Side-chain swaps in a minibinder against PBS lyase

Target, PBS lyase from Streptomyces (possibly a single domain): MVEGLSGPLRGAGEDQGMGSLLRGVSGVRWGELRYATGAAAGGVPPLLSRIAYGDESTARIAVDDLGDAICALGFVVGEATAPTVPFLLELAGSPHVACKAELLDLLGNICRADQWHSAAAATRGREDHADYRRQTGWETAARAAVHAGRPAVEGLASSVRPEEAAPARKLLLTMDSTPPFPEP

Starting binder: MKRREYQEIKEMLQSLSFSYDSGDASLAQFRDIFDFLSQSKDPDAPRMLKKFQKFLQARFGRKR

Here is the predicted structure of the unmutated complex.
Amino acid sequence: MVEGLSGPLRGAGEDQGMGSLLRGVSGVRWGELRYATGAAAGGVPPLLSRIAYGDESTARIAVDDLGDAICALGFVVGEATAPTVPFLLELAGSPHVACKAELLDLLGNICRADQWHSAAAATRGREDHADYRRQTGWETAARAAVHAGRPAVEGLASSVRPEEAAPARKLLLTMDSTPPFPEP
Amino acid sequence: MKRREYQEIKEMLQSLSFSYDSGDASLAQFRDIFDFLSQSKDPDAPRMLKKFQKFLQARFGRKR
């Protein structure tokens, strides 16, 4: 059976696509994951849902709140950050989602995040240093997750809509200037 | 401009985190970050100050 692209009179075709968003979200055990603050990440699914299905104002607030949770201050990532990235990419590619520029900007912040690696480097070799191994692992995974989404970002950068293409091109530049962290 | 201010904030937070983990954090380190943001002419600085205050309280607040 051919996947039906509906004609102009089928307003419900977009509803079918909307109902399939975020299907993998429940497969992540968010309560076992932490934000950089130490709080459990159970709040991620409702925030993603508000971005996916909320009106523009609700979605915009939810993107800001999600950024505070998974990329605090614009540069502090946590354990829950990497698992969230594929859903951010899915939402940025979804036709009904209004806050694509904000989603792509958040992905750029996640990709640039190096606060934990910088802290580890500043204290390396000191007898009393904190080694930040968990935290640098979070950053490594988060940046890798953004890079894994490059094909999706390239698709958006080719969009005829400037509100998609411009922030996607900016993200590609960020990814080019922030290669994956070297593995130990 | 904004990148320079972000870099300064990142360095101050890094120093505070290290001092806090070592048991040596001082009120002056917290105050320096707030003073930096309060004196900034960047239009985003008031928003960043609120987010920074929230983050610091969540990350470094008193133990139970």

Nothing here was measured: every structure and every effect on binding is a prediction.

Mutant 1. Upon K10F/D21R, the complex was predicted to form far less readily than with the starting binder, the initial reference. In helix 1, K10 had packed on target F75, salt-bridged target D114 and hydrogen-bonded to the target's Q115 backbone, while D21 had hydrogen-bonded to target Y132. Phenylalanine cannot make lysine's polar contacts, but with no reliable model of the mutant complex, neither swap could be singled out.

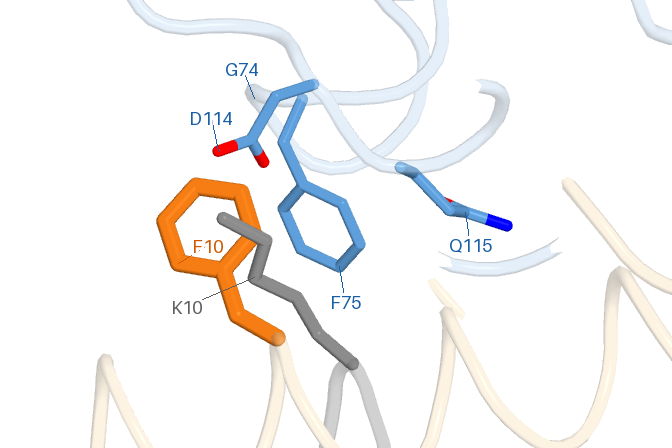
K10F near target F75, D114 and Q115, with the old side chain gray, the new one orange and target residues blue. Only one of the repeated predictions is pictured each time, with dashes for its possible hydrogen bonds; the text counts only contacts that most of the models share.

Mutant 2. Frankly, F18Y/K54I looked like a large step backward in the predictions. F18, in helix 1, had rested on target T123 and R126; K54, in helix 3, had only grazed target D68. An added hydroxyl or a lost positive charge might have been responsible, but the docking was too uncertain to tell.

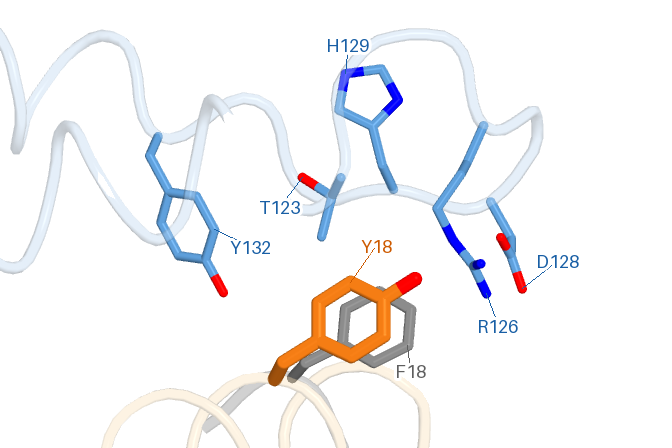
F18Y laid onto the earlier design's pose, near target T123, R126 and Y132.

Mutant 3. Taken as a pair, D21M/A58E appeared binding-neutral in the model. M21 traded the hydrogen bond to target Y132 for packing on target W116, H129 and D131, while E58 lay against target T37 as alanine had. Binder S17 and F18 gained contact with target W116, and Q14 bonded to the target's Q115 backbone, but F18 left target T123. Gains and losses seemed to cancel, and the reference stayed.

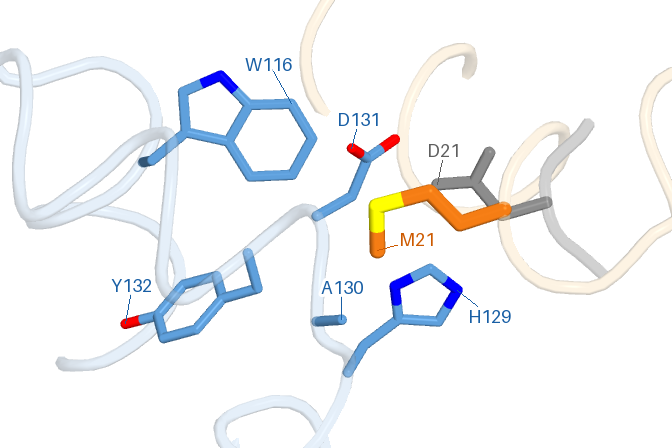
D21M near target W116, H129, D131 and Y132.

Mutant 4. Applied to the reference, K51E was predicted to disfavor binding strongly. K51, in helix 3, had salt-bridged target D64 and D68. Glutamate would put a negative charge against these carboxylates, and repulsion plausibly contributed to the lack of a credible complex.

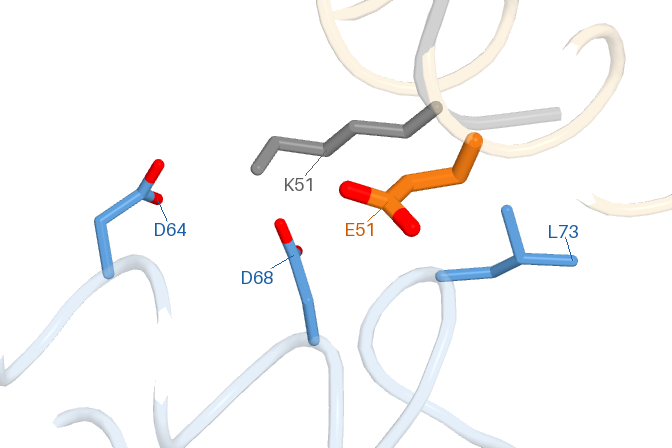
K51E laid onto the earlier design's pose, near target D64 and D68.

Mutant 5. With K51R, the complex was expected to form much less readily, and its arrangement was unresolved. Arginine kept the positive charge, so charge alone was evidently not enough. Its broad, flat guanidinium may fit target D64 and D68 less well than lysine's compact amine.

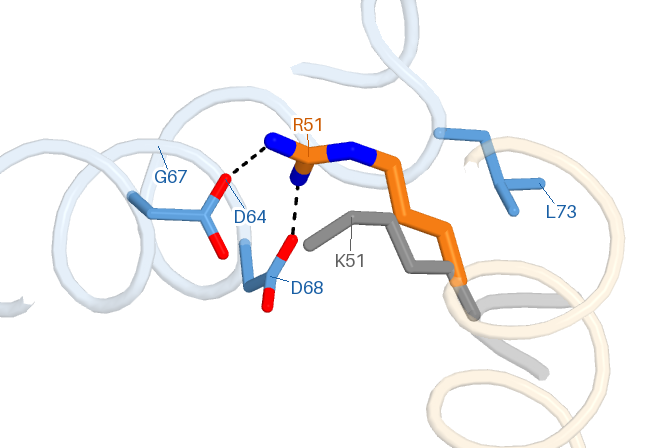
K51R near target D64, D68 and L73.

Mutant 6. The L13I/F52L/F55W/R59A mutant looked like a major setback for predicted binding. L13 had packed on target F75, F52 on target L73, and F55 on target T37, A72, L73 and V76; R59 had only brushed the target. Reshaping so much of this largely hydrophobic contact may have spoiled the fit, though no dependable structure showed how.

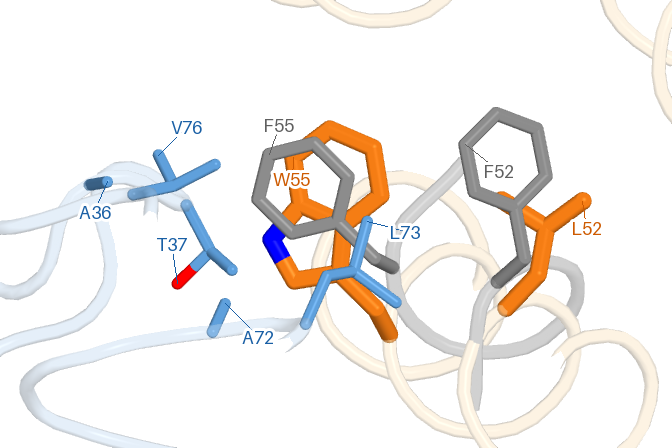
F55W and F52L near target T37, A72, L73 and V76.

Mutant 7. Taken together, K10R/R59F appeared to disfavor predicted binding. R10 still packed on target F75 but lost lysine's links to target D114 and Q115, and F59 merely skimmed target W116. Binder R62 gained backbone hydrogen bonds to target A36 and T37, while Y6 left target F75 and M48 left target L73. The losses apparently outweighed the gains.

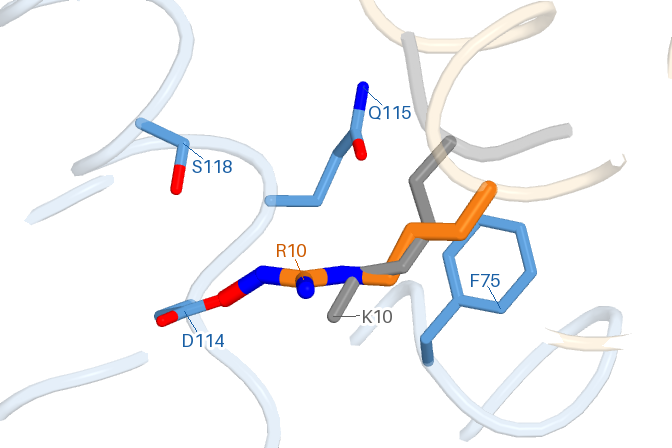
K10R near target F75, D114 and Q115.

Mutant 8. Applied to the reference, L13F/Q14K/F52L/F55V sharply disfavored computed binding, leaving the binder without a clear placement. The swaps added bulk beside target F75, put a charge where Q14 had packed on target S118 and A119, and shrank the aromatics over target L73. Any of these could have mattered.

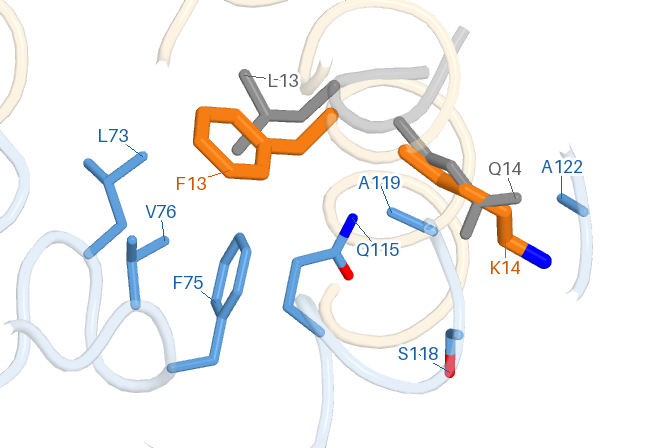
Q14K and L13F near target F75, S118 and A119.

Mutant 9. Upon K51A, the complex was predicted to form far less readily, with no trustworthy docking. Alanine could neither reach nor pair with target D64 and D68. Since it added no bulk or opposing charge, the result suggested that lysine's own contacts were needed.

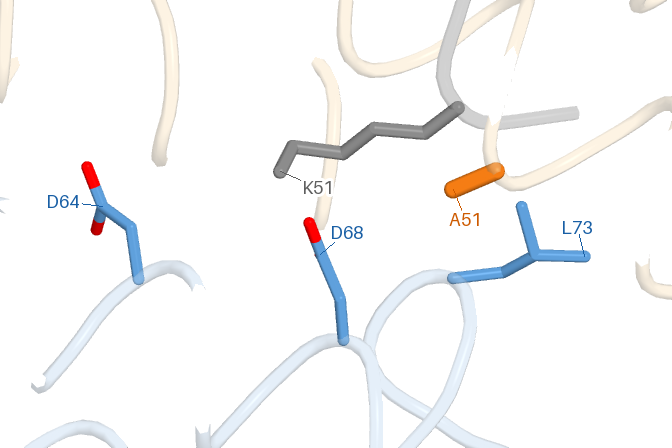
K51A near target D64, D68 and L73.

Mutant 10. Q14D/K54P/F55L/A58M looked like a long step backward in the calculations. It shortened the side chain facing target S118 and A119, removed the ring over target L73 and enlarged the residue against target T37. Proline probably also strained helix 3, but no firm model separated these effects.

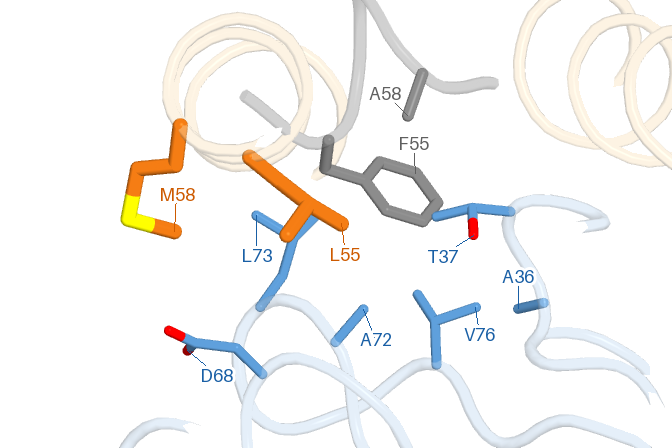
F55L and A58M near target T37, A72 and L73.

Mutant 11. Taken on its own, F18I appeared to favor predicted binding strongly. I18 kept the packing on target T123, gave up target R126 and gained target A119 and Y132. Binder D21 now packed on that tyrosine too. The smaller, branched side chain probably let helix 1 seat more snugly, and this mutant became the reference.

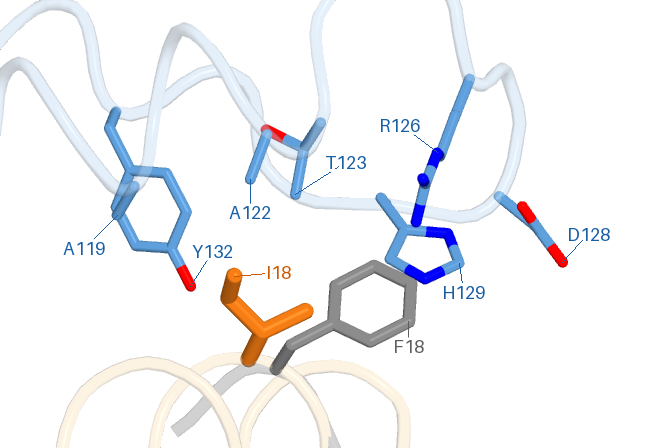
F18I near target A119, T123, R126 and Y132.

Mutant 12. Applied to the new reference, D21E/F52Y/F55G/A58H was computed to disfavor binding heavily. Glycine removed the ring that had covered target T37, A72, L73 and V76, and it tends to loosen helices. That was a plausible cause, but the complex was poorly defined, and the residues facing target Y132, L73 and T37 had changed as well.

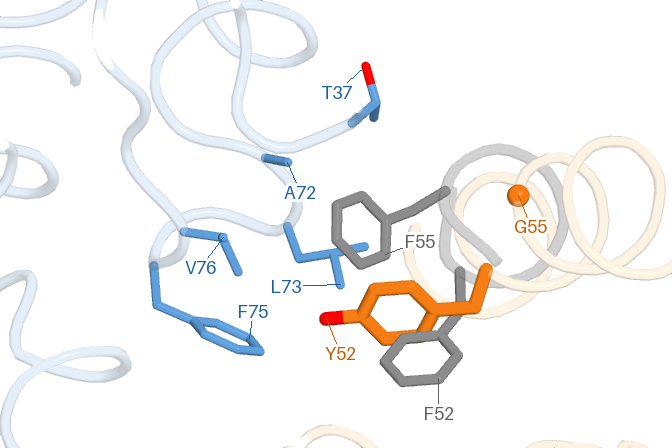
F55G and F52Y laid onto the earlier design's pose, near target A72, L73 and V76.

Mutant 13. With I9Y/I18E/F52L/F55E, the complex was expected to form much less readily, and no convincing arrangement emerged. I9 had only grazed target F75, but I18 and F55 had been well packed, on target A119, T123 and Y132 and around target L73, respectively. Burying glutamates there would likely be costly, although neither swap was tested alone.

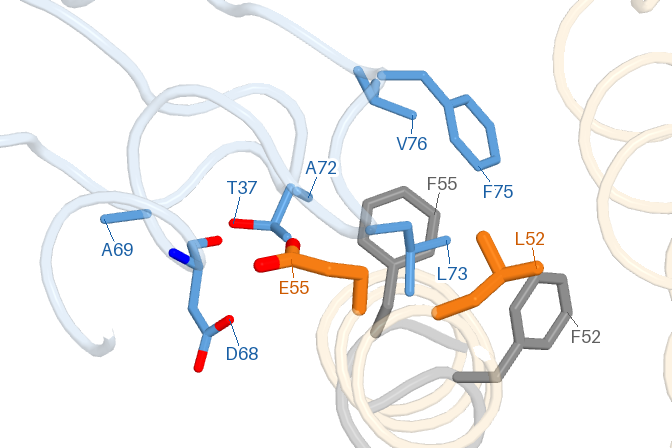
F55E and F52L laid onto the earlier design's pose, near target A72, L73 and V76.

Mutant 14. D21K looked like a large step backward for modelled binding. K21 formed a salt bridge with target D131 but lost aspartate's hydrogen bond and packing with target Y132, and binder I18 slipped off target A119. In this setting the new ion pair apparently did not repay the lost contacts.

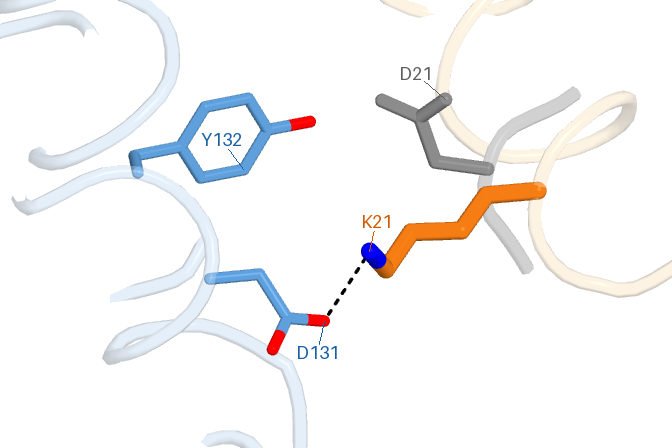
D21K near target D131 and Y132.

Mutant 15. Taken as a set, L13V/S17Q/Y20H/F55Y appeared to favor predicted binding. V13 touched target L73 as well as F75, and Q17 packed on target W116, whereas serine had only brushed target Y132. Y55 kept phenylalanine's contacts, and position 20 still had no lasting ones. Binder K54 gained a salt bridge to target D68, while F52 left target L73. No single swap could take the credit, and all were carried into the reference.

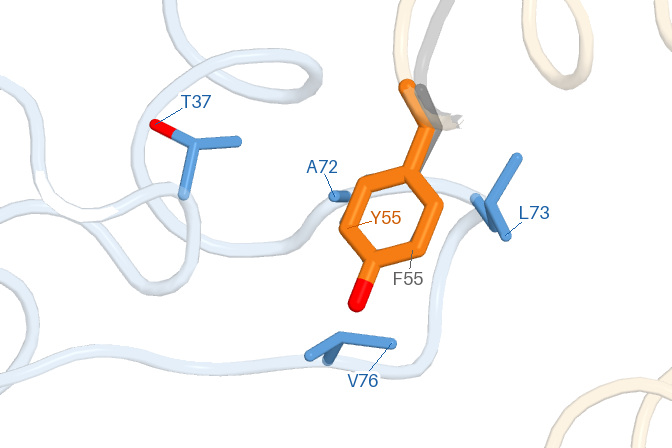
F55Y near target T37, A72, L73 and V76.

Mutant 16. Applied to this reference, K51P strongly disfavored computed binding. P51 hardly reached target L73 and lost the bridges to target D64 and D68. Binder R47 and K54 lost their salt bridges too, although F52 regained target L73. Proline may have distorted helix 3 besides removing the charge.

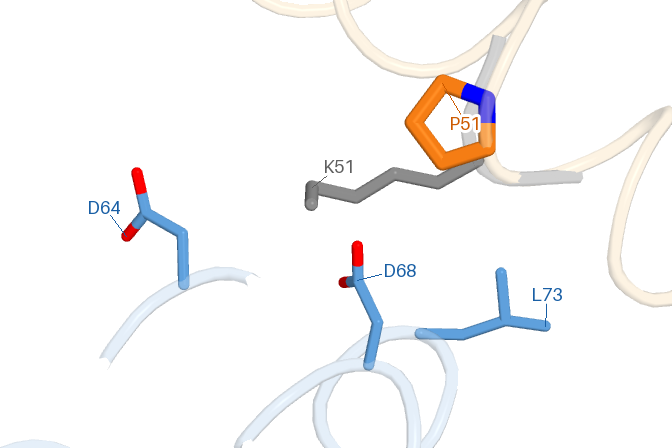
K51P near target D64, D68 and L73.

Mutant 17. Upon D21K/R59V, the complex was predicted to form more readily. Unlike in mutant 14, K21 kept the packing on target Y132, added target A130 and hydrogen-bonded to the target's D131 backbone. V59 packed on target T37, as arginine had in the reference, and binder Q17 gained a hydrogen bond to target Q115. The contrast with mutant 14 could reflect R59V, the swaps of mutant 15, or both. The pair joined the reference.

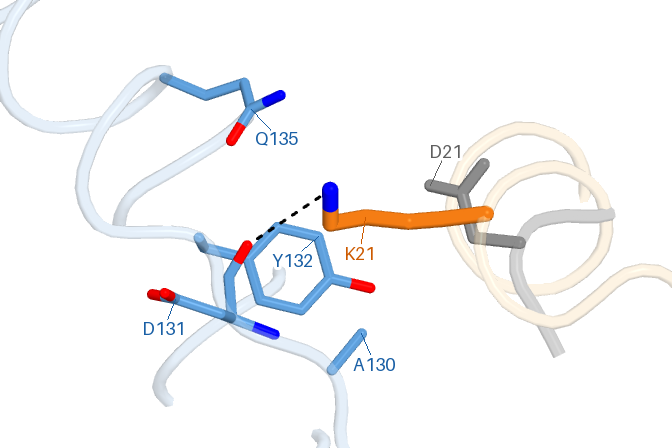
D21K near target A130, D131 and Y132.

Mutant 18. K51W looked like a severe setback in the predictions. W51 packed on target T37, A72 and L73 instead of bridging target D64 and D68. Binder K54 lost target D68, R47 moved its salt bridge from target D64 to D68, and K21 gained a hydrogen bond to target Q135. Extra hydrophobic contact apparently could not replace lysine's charge pairing.

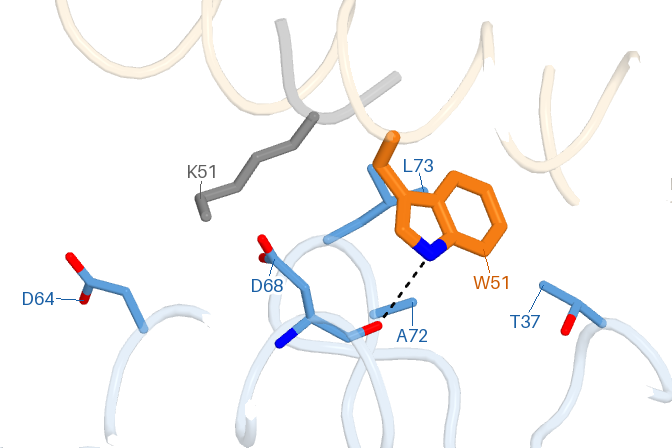
K51W near target D64, D68, A72 and L73.

The best design was mutant 17, carrying L13V/S17Q/F18I/Y20H/D21K/F55Y/R59V. Its interface was modelled with confidence, and its predicted binding was far better than the starting binder's.

Final binder: MKRREYQEIKEMVQSLQISHKSGDASLAQFRDIFDFLSQSKDPDAPRMLKKFQKYLQAVFGRKR

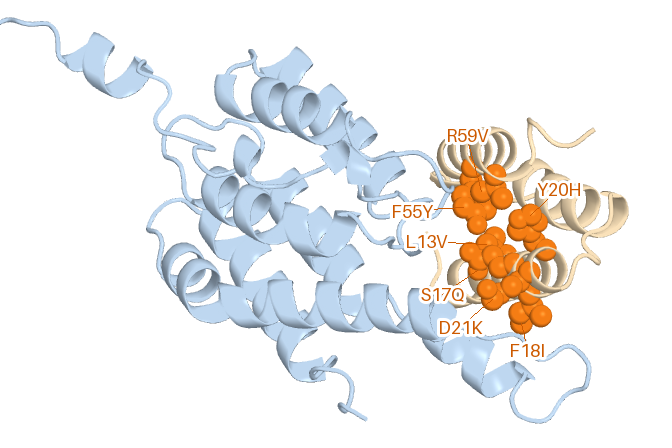
The whole final complex, with the target pale blue, the binder pale orange and side chains that differ from the start as orange spheres.

On helix 3, the predictions favored positive side chains facing target D64 and D68: R47, K54 and above all K51, where every replacement, even arginine, fared far worse. Y55 covered target T37, A72 and L73, with the small A58 and V59 against target T37. Phenylalanine or tyrosine suited position 55; other residues there appeared only in much poorer mutants, always alongside other swaps.

On helix 1, they favored nonpolar packing around target F75 from Y6, I9 and V13, with K10 also reaching target D114 and Q115. The glutamines Q14 and Q17 supplied hydrogen bonds and packing along target Q115, W116, S118 and A119. Isoleucine at 18, against target A119 and T123, gave the only gain traceable to one swap. Position 21 depended on context, with lysine appearing in an improved design only when it stayed packed on target Y132.

The predictions argued for avoiding any change to K51 and, less firmly, replacement of K10, proline in helix 3, and acidic side chains at positions 18 and 55.